Designing a minibinder against malate dehydrogenase

This site on malate dehydrogenase from flowering plants poses a mixed chemical problem. Nonpolar side chains from helices and strands lie beside loops with exposed backbone groups and near several positive charges. A binder has to displace water from this surface while compensating any polar groups it buries.

The target sequence is: MAAKEPMRVLVTGAAGQIGYALVPMIARGVMLGADQPVILHMLDIEFAAEALKGVKMELIDAAFPLLKGVVATTDVVEACTGVNVAVMVGGFPRKEGMERKDVMTKNVSIYKAQASALEAHAAPNCKRFWLLPTQQTPMLSS

The starting binder, 63 residues forming two helices joined by a loop, is: DEERREYIRIIRRYIRALKSLLKLFRDGGKDAGLTEEDRRNIRRLENYLRDAEEALREEEAEQ

Structure prediction before any mutation:
């Protein structure tokens, strides 16, 4: 019997607090089921590239049986190519004192670019979850 | 004002998406089992949902 084909799951902002919470759960099968293999695509901005590599290494070291591959990249086209499910999480660091409207406006621009890449490069019928941060976060420590 | 209405639409879409995602993780957790770390991560997502719902109420009250 042939194994189930892996589903490709994109998490943007994967080095951020929300993305980092999501990726181990997806890898363990909590999102798509205990019998559905996955390939994780993780995207973040260039500033977070080293943190993203760290997340990839943690996932590989955990040796999740369902996790058949990990793509960690800052290239939006590479991240979006062939994906079946996309969880789009906000990508700009917030400044202290910025109002929620300003944060949402800047995150919308990032998401429009990601949405365009998904439209062009994702698998047909890609399911999308558009998550934006709703509160200001202090500057991230590494 | 058009910017406020668009912001409200974005928050509503975010809330809907986060609720759908939480449902997927809760239902999948019944099958796959949840670790203590998974439960902590789900609580983090629930907190973001609560913050988004509060932000929506604040924006709607300003109209």
């Amino acid at each position: 019997m042939a194994a189930k084909e892996p589903m490709r799951v994109l998490v943007t902002g994967a080095a951020g607090q929300i993305g980092y919470a999501l990726v181990p759960m997806i890898a363990r099968g909590v999102m798509l089921g205990a019998d559905q293999p996955v390939i994780l695509h993780m995207l973040d901005i260039e500033f977070a590239a080293e943190a993203l590599k760290g997340v990839k290494m943690e996932l590989i070291d955990a040796a999740f049986p369902l996790l058949k591959g990990v793509v960690a990249t800052t290239d939006v086209v590479e991240a979006c190519t062939g994906v079946n499910v996309a969880v789009m999480v906000g990508g700009f660091p917030r400044k202290e004192g910025m109002e929620r409207k300003d944060v949402m406006t800047k995150n919308v621009s990032i998401y429009k670019a990601q949405a365009s890449a998904l439209e062009a490069h994702a698998a047909p019928n890609c399911k999308r979850f558009w998550l934006l941060p709703t509160q200001q976060t202090p500057m991230l420590s590494s | 004002d058009e910017e406020r209405r668009e912001y409200i639409r974005i928050i509503r879409r975010y809330i809907r998406a986060l609720k759908s995602l939480l449902k997927l993780f809760r239902d999948g957790g019944k099958d796959a089992g949840l670790t203590e770390e998974d439960r902590r991560n789900i609580r983090r997502l629930e907190n973001y949902l609560r913050d988004a719902e509060e932000a929506l109420r604040e924006e709607e009250a300003e109209q």

All structures and binding outcomes here are computed, not measured. Each step makes replacements in the best binder so far, the incumbent, and is judged against it.

1. D38E changes an aspartate that touches target Met25 and forms a salt bridge with Arg28; L45Q changes a leucine resting on target Leu22. Once both are in the sequence, predicted affinity is lower, and the starting design stays. Binder Glu38 keeps the aspartate's contacts, but Gln45 only grazes target Ile18, so lost nonpolar packing is the likelier cause.

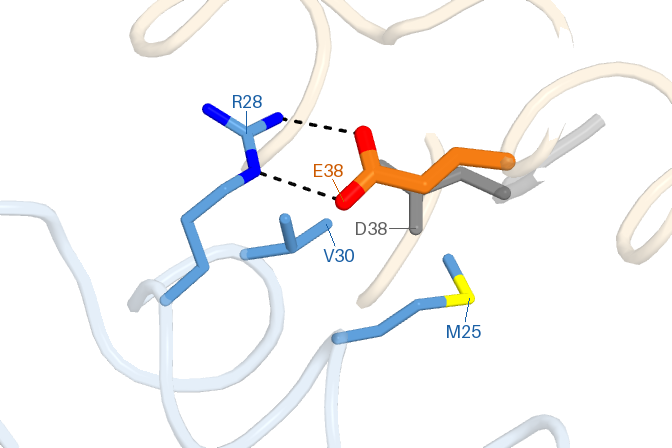
D38E is shown with target Met25, Arg28 and Val30, the old side chain in gray, the new in orange and target residues in blue. The close-ups each come from a single predicted structure, whose polar contacts are dashed; the discussion ignores those that don't recur across predictions.

2. F25L replaces a ring contacting target Leu22, Met25, Ile26, Val30 and Met31, while A32I replaces an alanine skimming target Arg28, Gly29, Val30 and Ala34. We expect stronger binding for this variant, which becomes the incumbent. Binder Leu25 retains only target Val30, but binder Ile32 settles against target Gly29, Val30 and Ala34. Better coverage of that loop may outweigh the ring's loss.

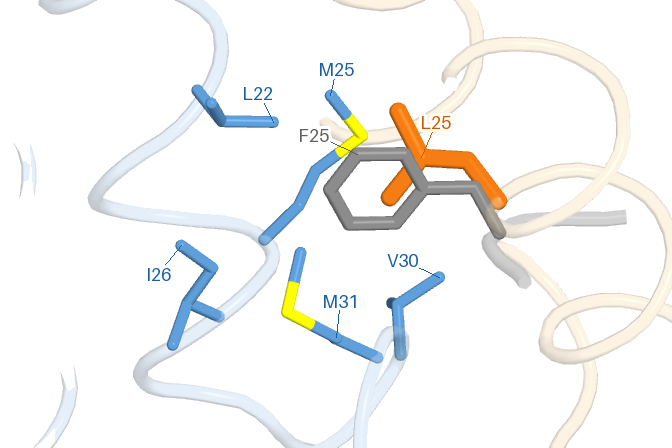
F25L is shown among target Leu22, Met25, Ile26, Val30 and Met31.

3. I10F alters a contact with target Met104, Pro133, Thr134 and Gln135, and L34V one with target Val30. With these introduced, modelled affinity falls sharply, so neither is kept. Binder Phe10 holds only target Met104 and Pro133, and binder Val34 hardly reaches target Arg28. Both remain nonpolar, which suggests a problem of shape.

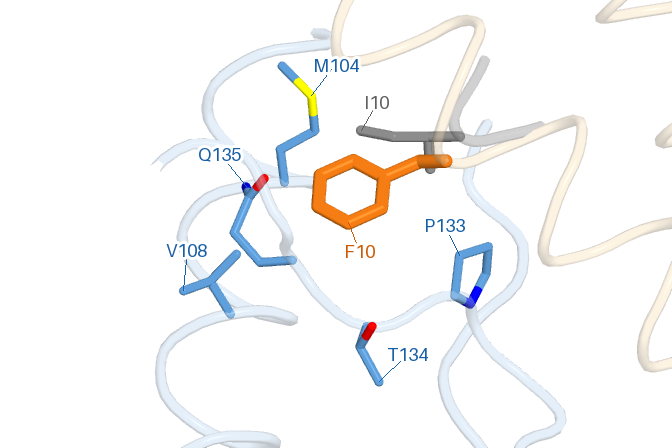
I10F appears with target Met104, Pro133, Thr134 and Gln135.

4. Y7R replaces a tyrosine against target Arg100 and Val103; I32V shortens the side chain on target Gly29, Val30 and Ala34. The pair is predicted to disfavor complex formation and is dropped. Binder Arg7 moves to target Lys101 and Met104, while the valine keeps the same partners. Thinner coverage of the loop could matter, as could binder Glu3 and Arg4 leaving target Arg100.

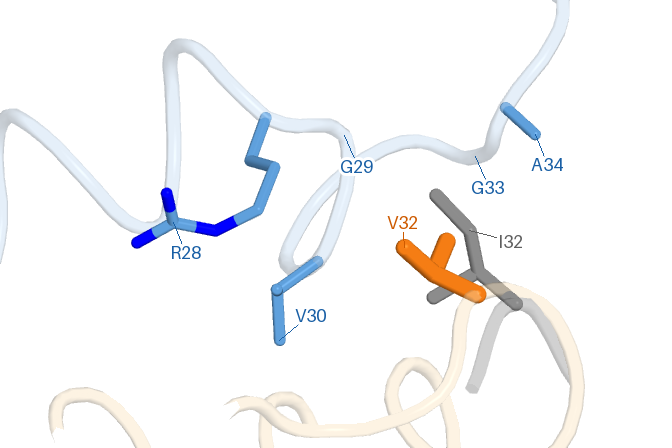
I32V is drawn beside target Arg28, Gly29, Val30 and Ala34.

5. L18I and L21A replace leucines that both touch target Leu131, the latter also meeting target Leu22. The computed effect on binding is strongly unfavorable, and the incumbent stands. Binder Ile18 has no persistent contact, and binder Ala21 only brushes target Leu22. Branching one side chain nearer its backbone and truncating the other probably leaves the nonpolar center underfilled.

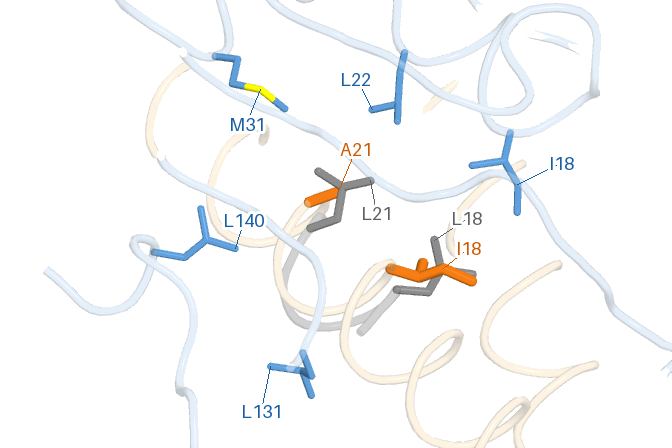
L21A and L18I appear with target Ile18, Leu22, Met31 and Leu131.

6. R4S removes an arginine lying against the like-charged target Arg100, and L24Y enlarges a residue on target Met31 and Phe129. This variant is predicted to bind about as well as the incumbent, which stays. Binder Ser4 scarcely meets target Arg100, the tyrosine keeps the leucine's partners, and binder Glu59 and Glu62 gain salt bridges to target Lys95. Both positions seem tolerant, although opposing effects could cancel.

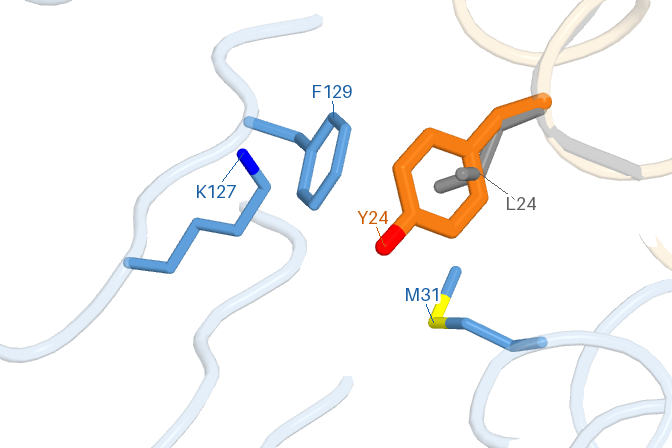
L24Y is shown with target Met31, Lys127 and Phe129.

7. R4K changes the same arginine beside target Arg100, and L18K replaces a leucine on target Leu131. Once both are present, predicted affinity is far lower, and they are discarded. The binder shifts: its Lys4 makes no lasting contact, while its Lys18 still lies on target Leu131. Stripping water from a charge in this nonpolar setting is probably costly.

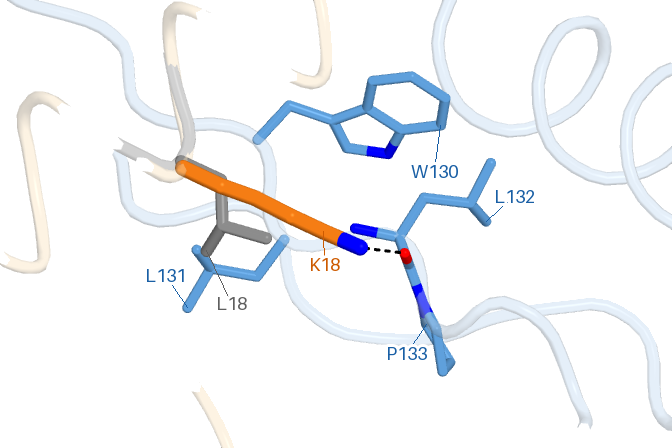
L18K appears near target Trp130, Leu131, Leu132 and Pro133, with the old binder overlaid on the new pose.

8. R13Q replaces an arginine hydrogen-bonded to the backbone of target Thr134, and A52T an alanine against target Phe92. We expect weaker binding than the incumbent's, so neither carries forward. Binder Gln13 only grazes target Pro133, and binder Thr52 has no stable partner. Glutamine may be too short for the hydrogen bond, and threonine may fit poorly beside the ring.

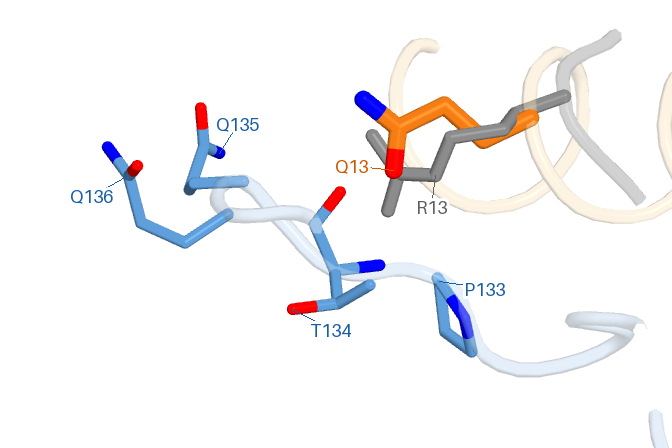
R13Q is drawn with target Pro133, Thr134, Gln135 and Gln136.

9. Y14M replaces a tyrosine that hydrogen-bonds to the backbone of target Gly90 and contacts Phe92, Leu131, Leu132 and Pro133. L45I alters a contact with target Ile18 and Ala21. With both introduced, computed affinity falls, and the incumbent remains. Binder Ile45 preserves its contacts, but Met14 keeps only target Phe92, suggesting that a slender chain cannot cover what the ring does.

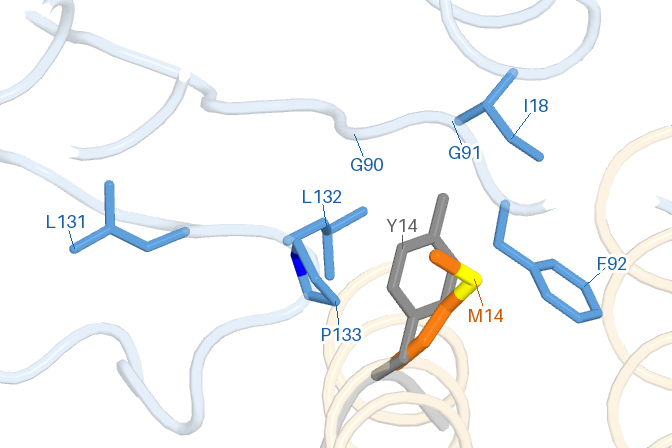
Y14M is shown among target Gly90, Phe92, Leu131, Leu132 and Pro133.

10. R13A removes the side chain bonded to the backbone of target Thr134, and E59V removes a salt bridge partner of target Arg100. Together they are predicted to disfavor association and are set aside. Neither new residue holds on to the target. Binder Glu58 picks up a bridge to target Arg100, apparently without making up for the lost interactions.

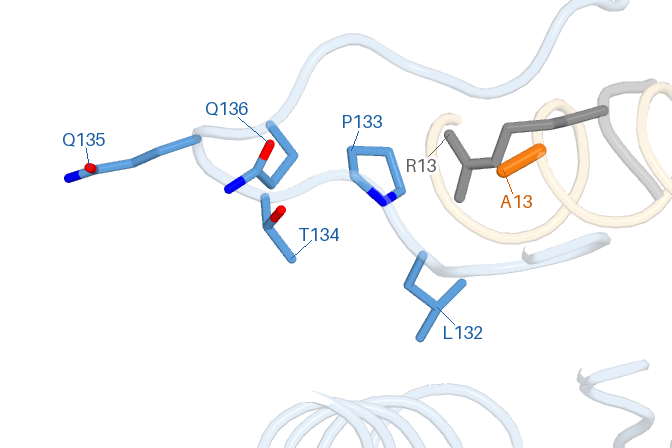
R13A appears beside target Pro133, Thr134 and Gln135.

11. L34I changes the binder's loop leucine on target Val30, and A52G removes the methyl group on target Phe92. The modelled effect on binding is strongly unfavorable, so the incumbent holds. Binder Ile34 merely brushes target Arg28, and binder Gly52 loses contact. Branching near the backbone may suit position 34 poorly, as with valine earlier, and glycine may also destabilize the second helix.

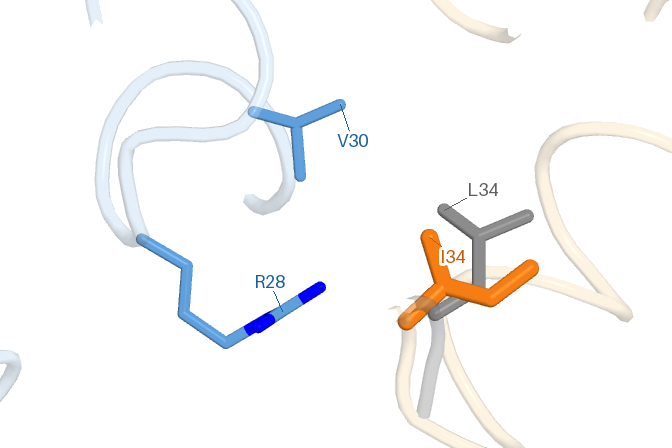
L34I is shown with target Arg28 and Val30.

12. E6R reverses a charge lying against target Met104 and Gln135, while E58L replaces a glutamate paired with target Arg94. This variant is predicted to bind worse and is not kept. Binder Arg6 retains only target Gln135, and binder Leu58 finds no steady partner. Making the binder more positive near a basic stretch of target plausibly contributes.

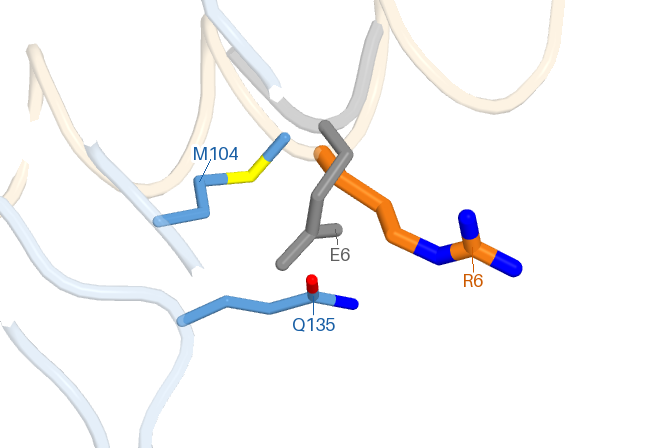
E6R is drawn with target Met104 and Gln135.

13. Y14K replaces the ring reaching target Gly90, Phe92 and Leu131 through Pro133; L21E replaces the leucine on target Leu22 and Leu131. Once both are in place, predicted affinity is much lower, and the incumbent stays. In a shifted pose, binder Lys14 keeps target Gly90 and Phe92, while binder Glu21 meets target Val87. Placing charges on this nonpolar surface is the probable penalty.

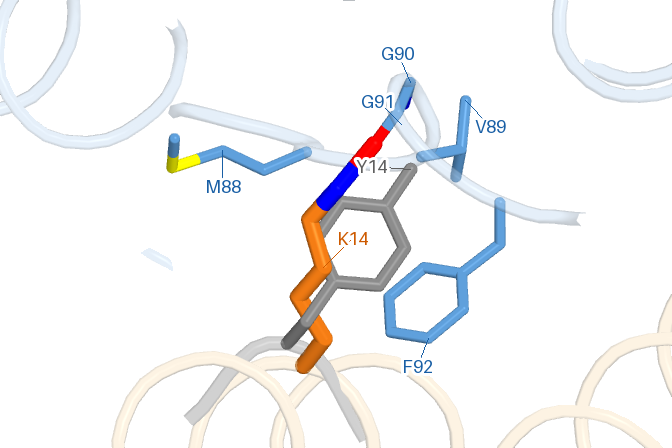
Y14K appears near target Gly90, Gly91 and Phe92, with the old binder overlaid on the new pose.

14. G33S changes a loop glycine whose backbone hydrogen-bonds to target Arg28, and N41S shortens a residue on target Ala21 and Met25. For this variant we expect weaker binding, and it is dropped. Binder Ser41 keeps the asparagine's partners, but Ser33 loses the hydrogen bond. Glycine may permit a loop conformation that serine adopts less easily.

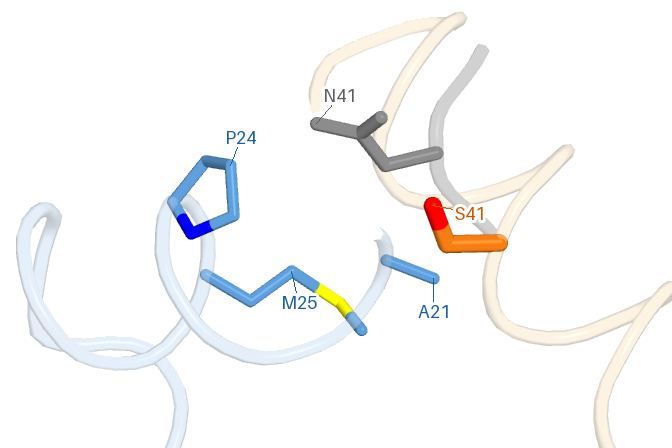
N41S is shown beside target Ala21, Pro24 and Met25.

15. A17T replaces an alanine on target Leu131. Y48H replaces a tyrosine that touches target Ile18 and Phe92 and hydrogen-bonds to the latter's backbone. With these introduced, predicted affinity rises, giving a new incumbent. Binder Thr17 contacts target Phe129, Trp130 and Leu131 and hydrogen-bonds to the Trp130 backbone. Binder His48 lies on target Gln17 and Ile18, hydrogen-bonding to the glutamine. Either may help by combining packing with a polar bond, even as binder Tyr14 loses its bond to target Gly90.

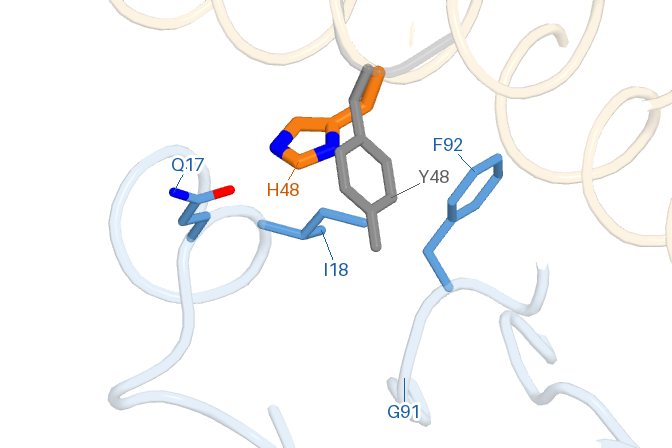
Y48H is drawn with target Gln17, Ile18, Gly91 and Phe92.

16. E37Y replaces a glutamate just reaching target Pro24, and E58Q neutralizes the one paired with target Arg94. They are predicted to leave complex formation essentially unaffected, so the incumbent is retained. Binder Tyr37 rests on target Pro24, while binder Gln58 disengages. The new packing may offset the lost bridge, or both may matter little.

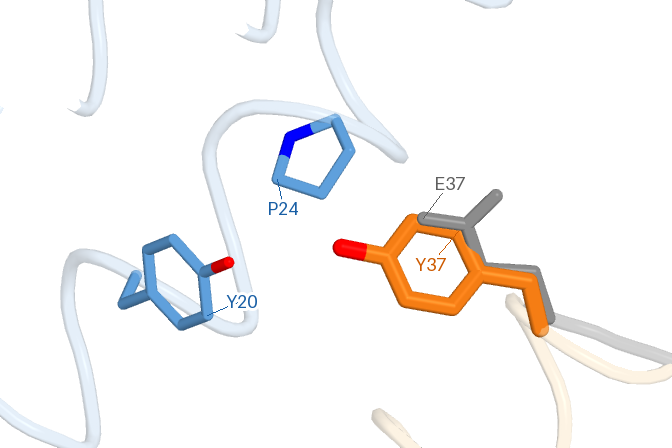
E37Y appears with target Tyr20 and Pro24.

17. Y7R replaces a tyrosine now touching target Pro93, Arg100 and Val103 and hydrogen-bonding to the backbone of Pro93 and Arg94. R44T replaces an arginine on target Ala21. The computed effect on binding is favorable, and both carry forward. Binder Arg7 lies along target Lys101 and Met104, the threonine keeps target Ala21, and binder Ala55 gains target Phe92. These contacts do not clearly explain the gain. Since Y7R also appears in step 4, its companion replacement or the changed background may make the difference.

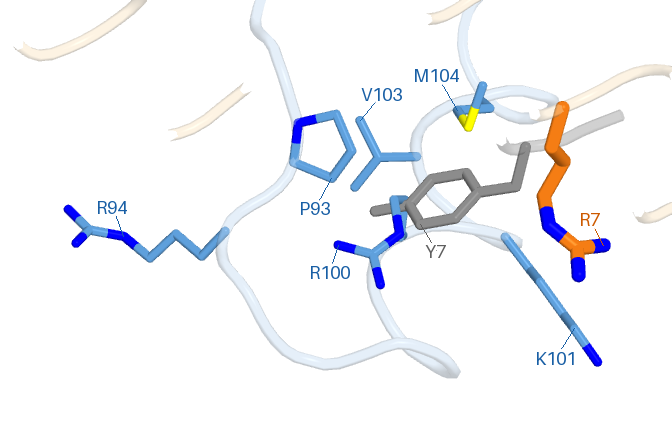
Y7R is shown among target Pro93, Arg94, Arg100, Lys101, Val103 and Met104.

18. N41L changes an asparagine on target Ala21 and Met25, and I42M an isoleucine on that same methionine. This variant is predicted to bind far worse and is discarded. The pose shifts, with binder Leu41 against target Ile18, Ala21 and Leu22 and binder Met42 out of contact. Binder Ile10 also leaves target Pro133 through Gln135, so local repacking seems to disturb distant contacts.

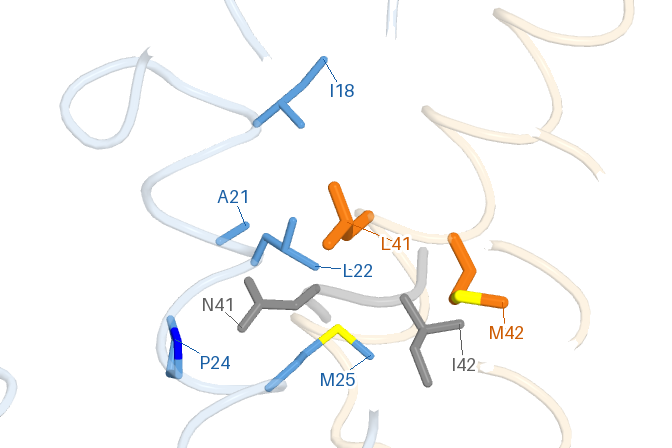
N41L and I42M appear with target Ile18, Ala21, Leu22 and Met25.

19. Y14V shrinks the residue on target Phe92, Leu131 and Pro133, and E59K reverses a charge paired with target Arg100. Once both are in the sequence, modelled affinity is lower, and the incumbent stands. Binder Val14 only skims target Leu131, and binder Lys59 has no lasting partner. Losing the ring's coverage, the salt bridge or both could be responsible.

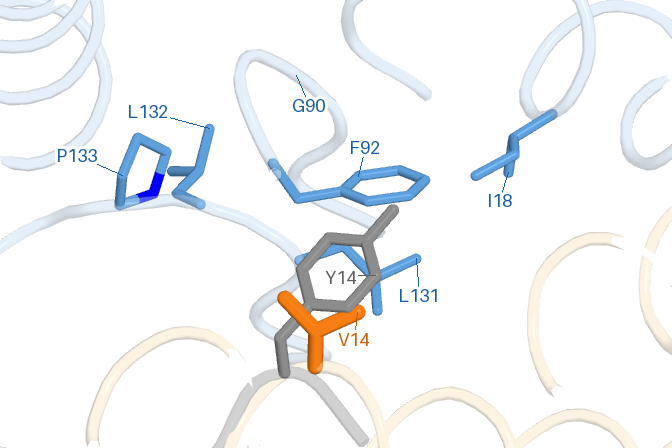
Y14V is drawn with target Phe92, Leu131, Leu132 and Pro133.

The best design comes from step 17. It carries Y7R, A17T, F25L, A32I, R44T and Y48H, has a confidently modelled interface, and is predicted to bind far better than the start.

Its sequence is: DEERRERIRIIRRYIRTLKSLLKLLRDGGKDIGLTEEDRRNIRTLENHLRDAEEALREEEAEQ

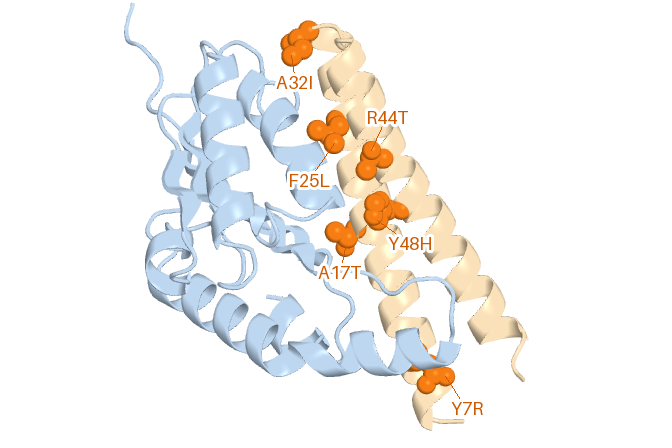
The final complex shows the target in pale blue and the binder in pale orange, with side chains that differ from the start as orange spheres.

Because replacements come in pairs, preferences at single positions remain inferences. The predictions favor a nonpolar center, with binder Leu18 and Leu21 covering target Val87, Phe129 and Leu131, the ring of binder Tyr14 spanning target Phe92 and Pro133, and binder Ile10 beside target Met104. They also favor aliphatic side chains at binder positions 25 and 32 around target Val30, a nonpolar one at 45 against target Ile18 and Ala21, and a small alanine at 52 against target Phe92.

Around that center, the predictions favor polar groups within reach of a partner: binder Arg13 and Thr17 for the backbone of target Thr134 and Trp130, binder His48 for target Gln17, and binder acids at 38 and 59 for target Arg28 and Arg100. They favor keeping binder Gly33, Leu34, Asn41 and Ile42, while binder positions 4, 24 and 37 appear more permissive. The changes to avoid are those accompanying the largest predicted losses: charges in the nonpolar center, truncated packing residues, and nonpolar replacements whose shape does not match the surface.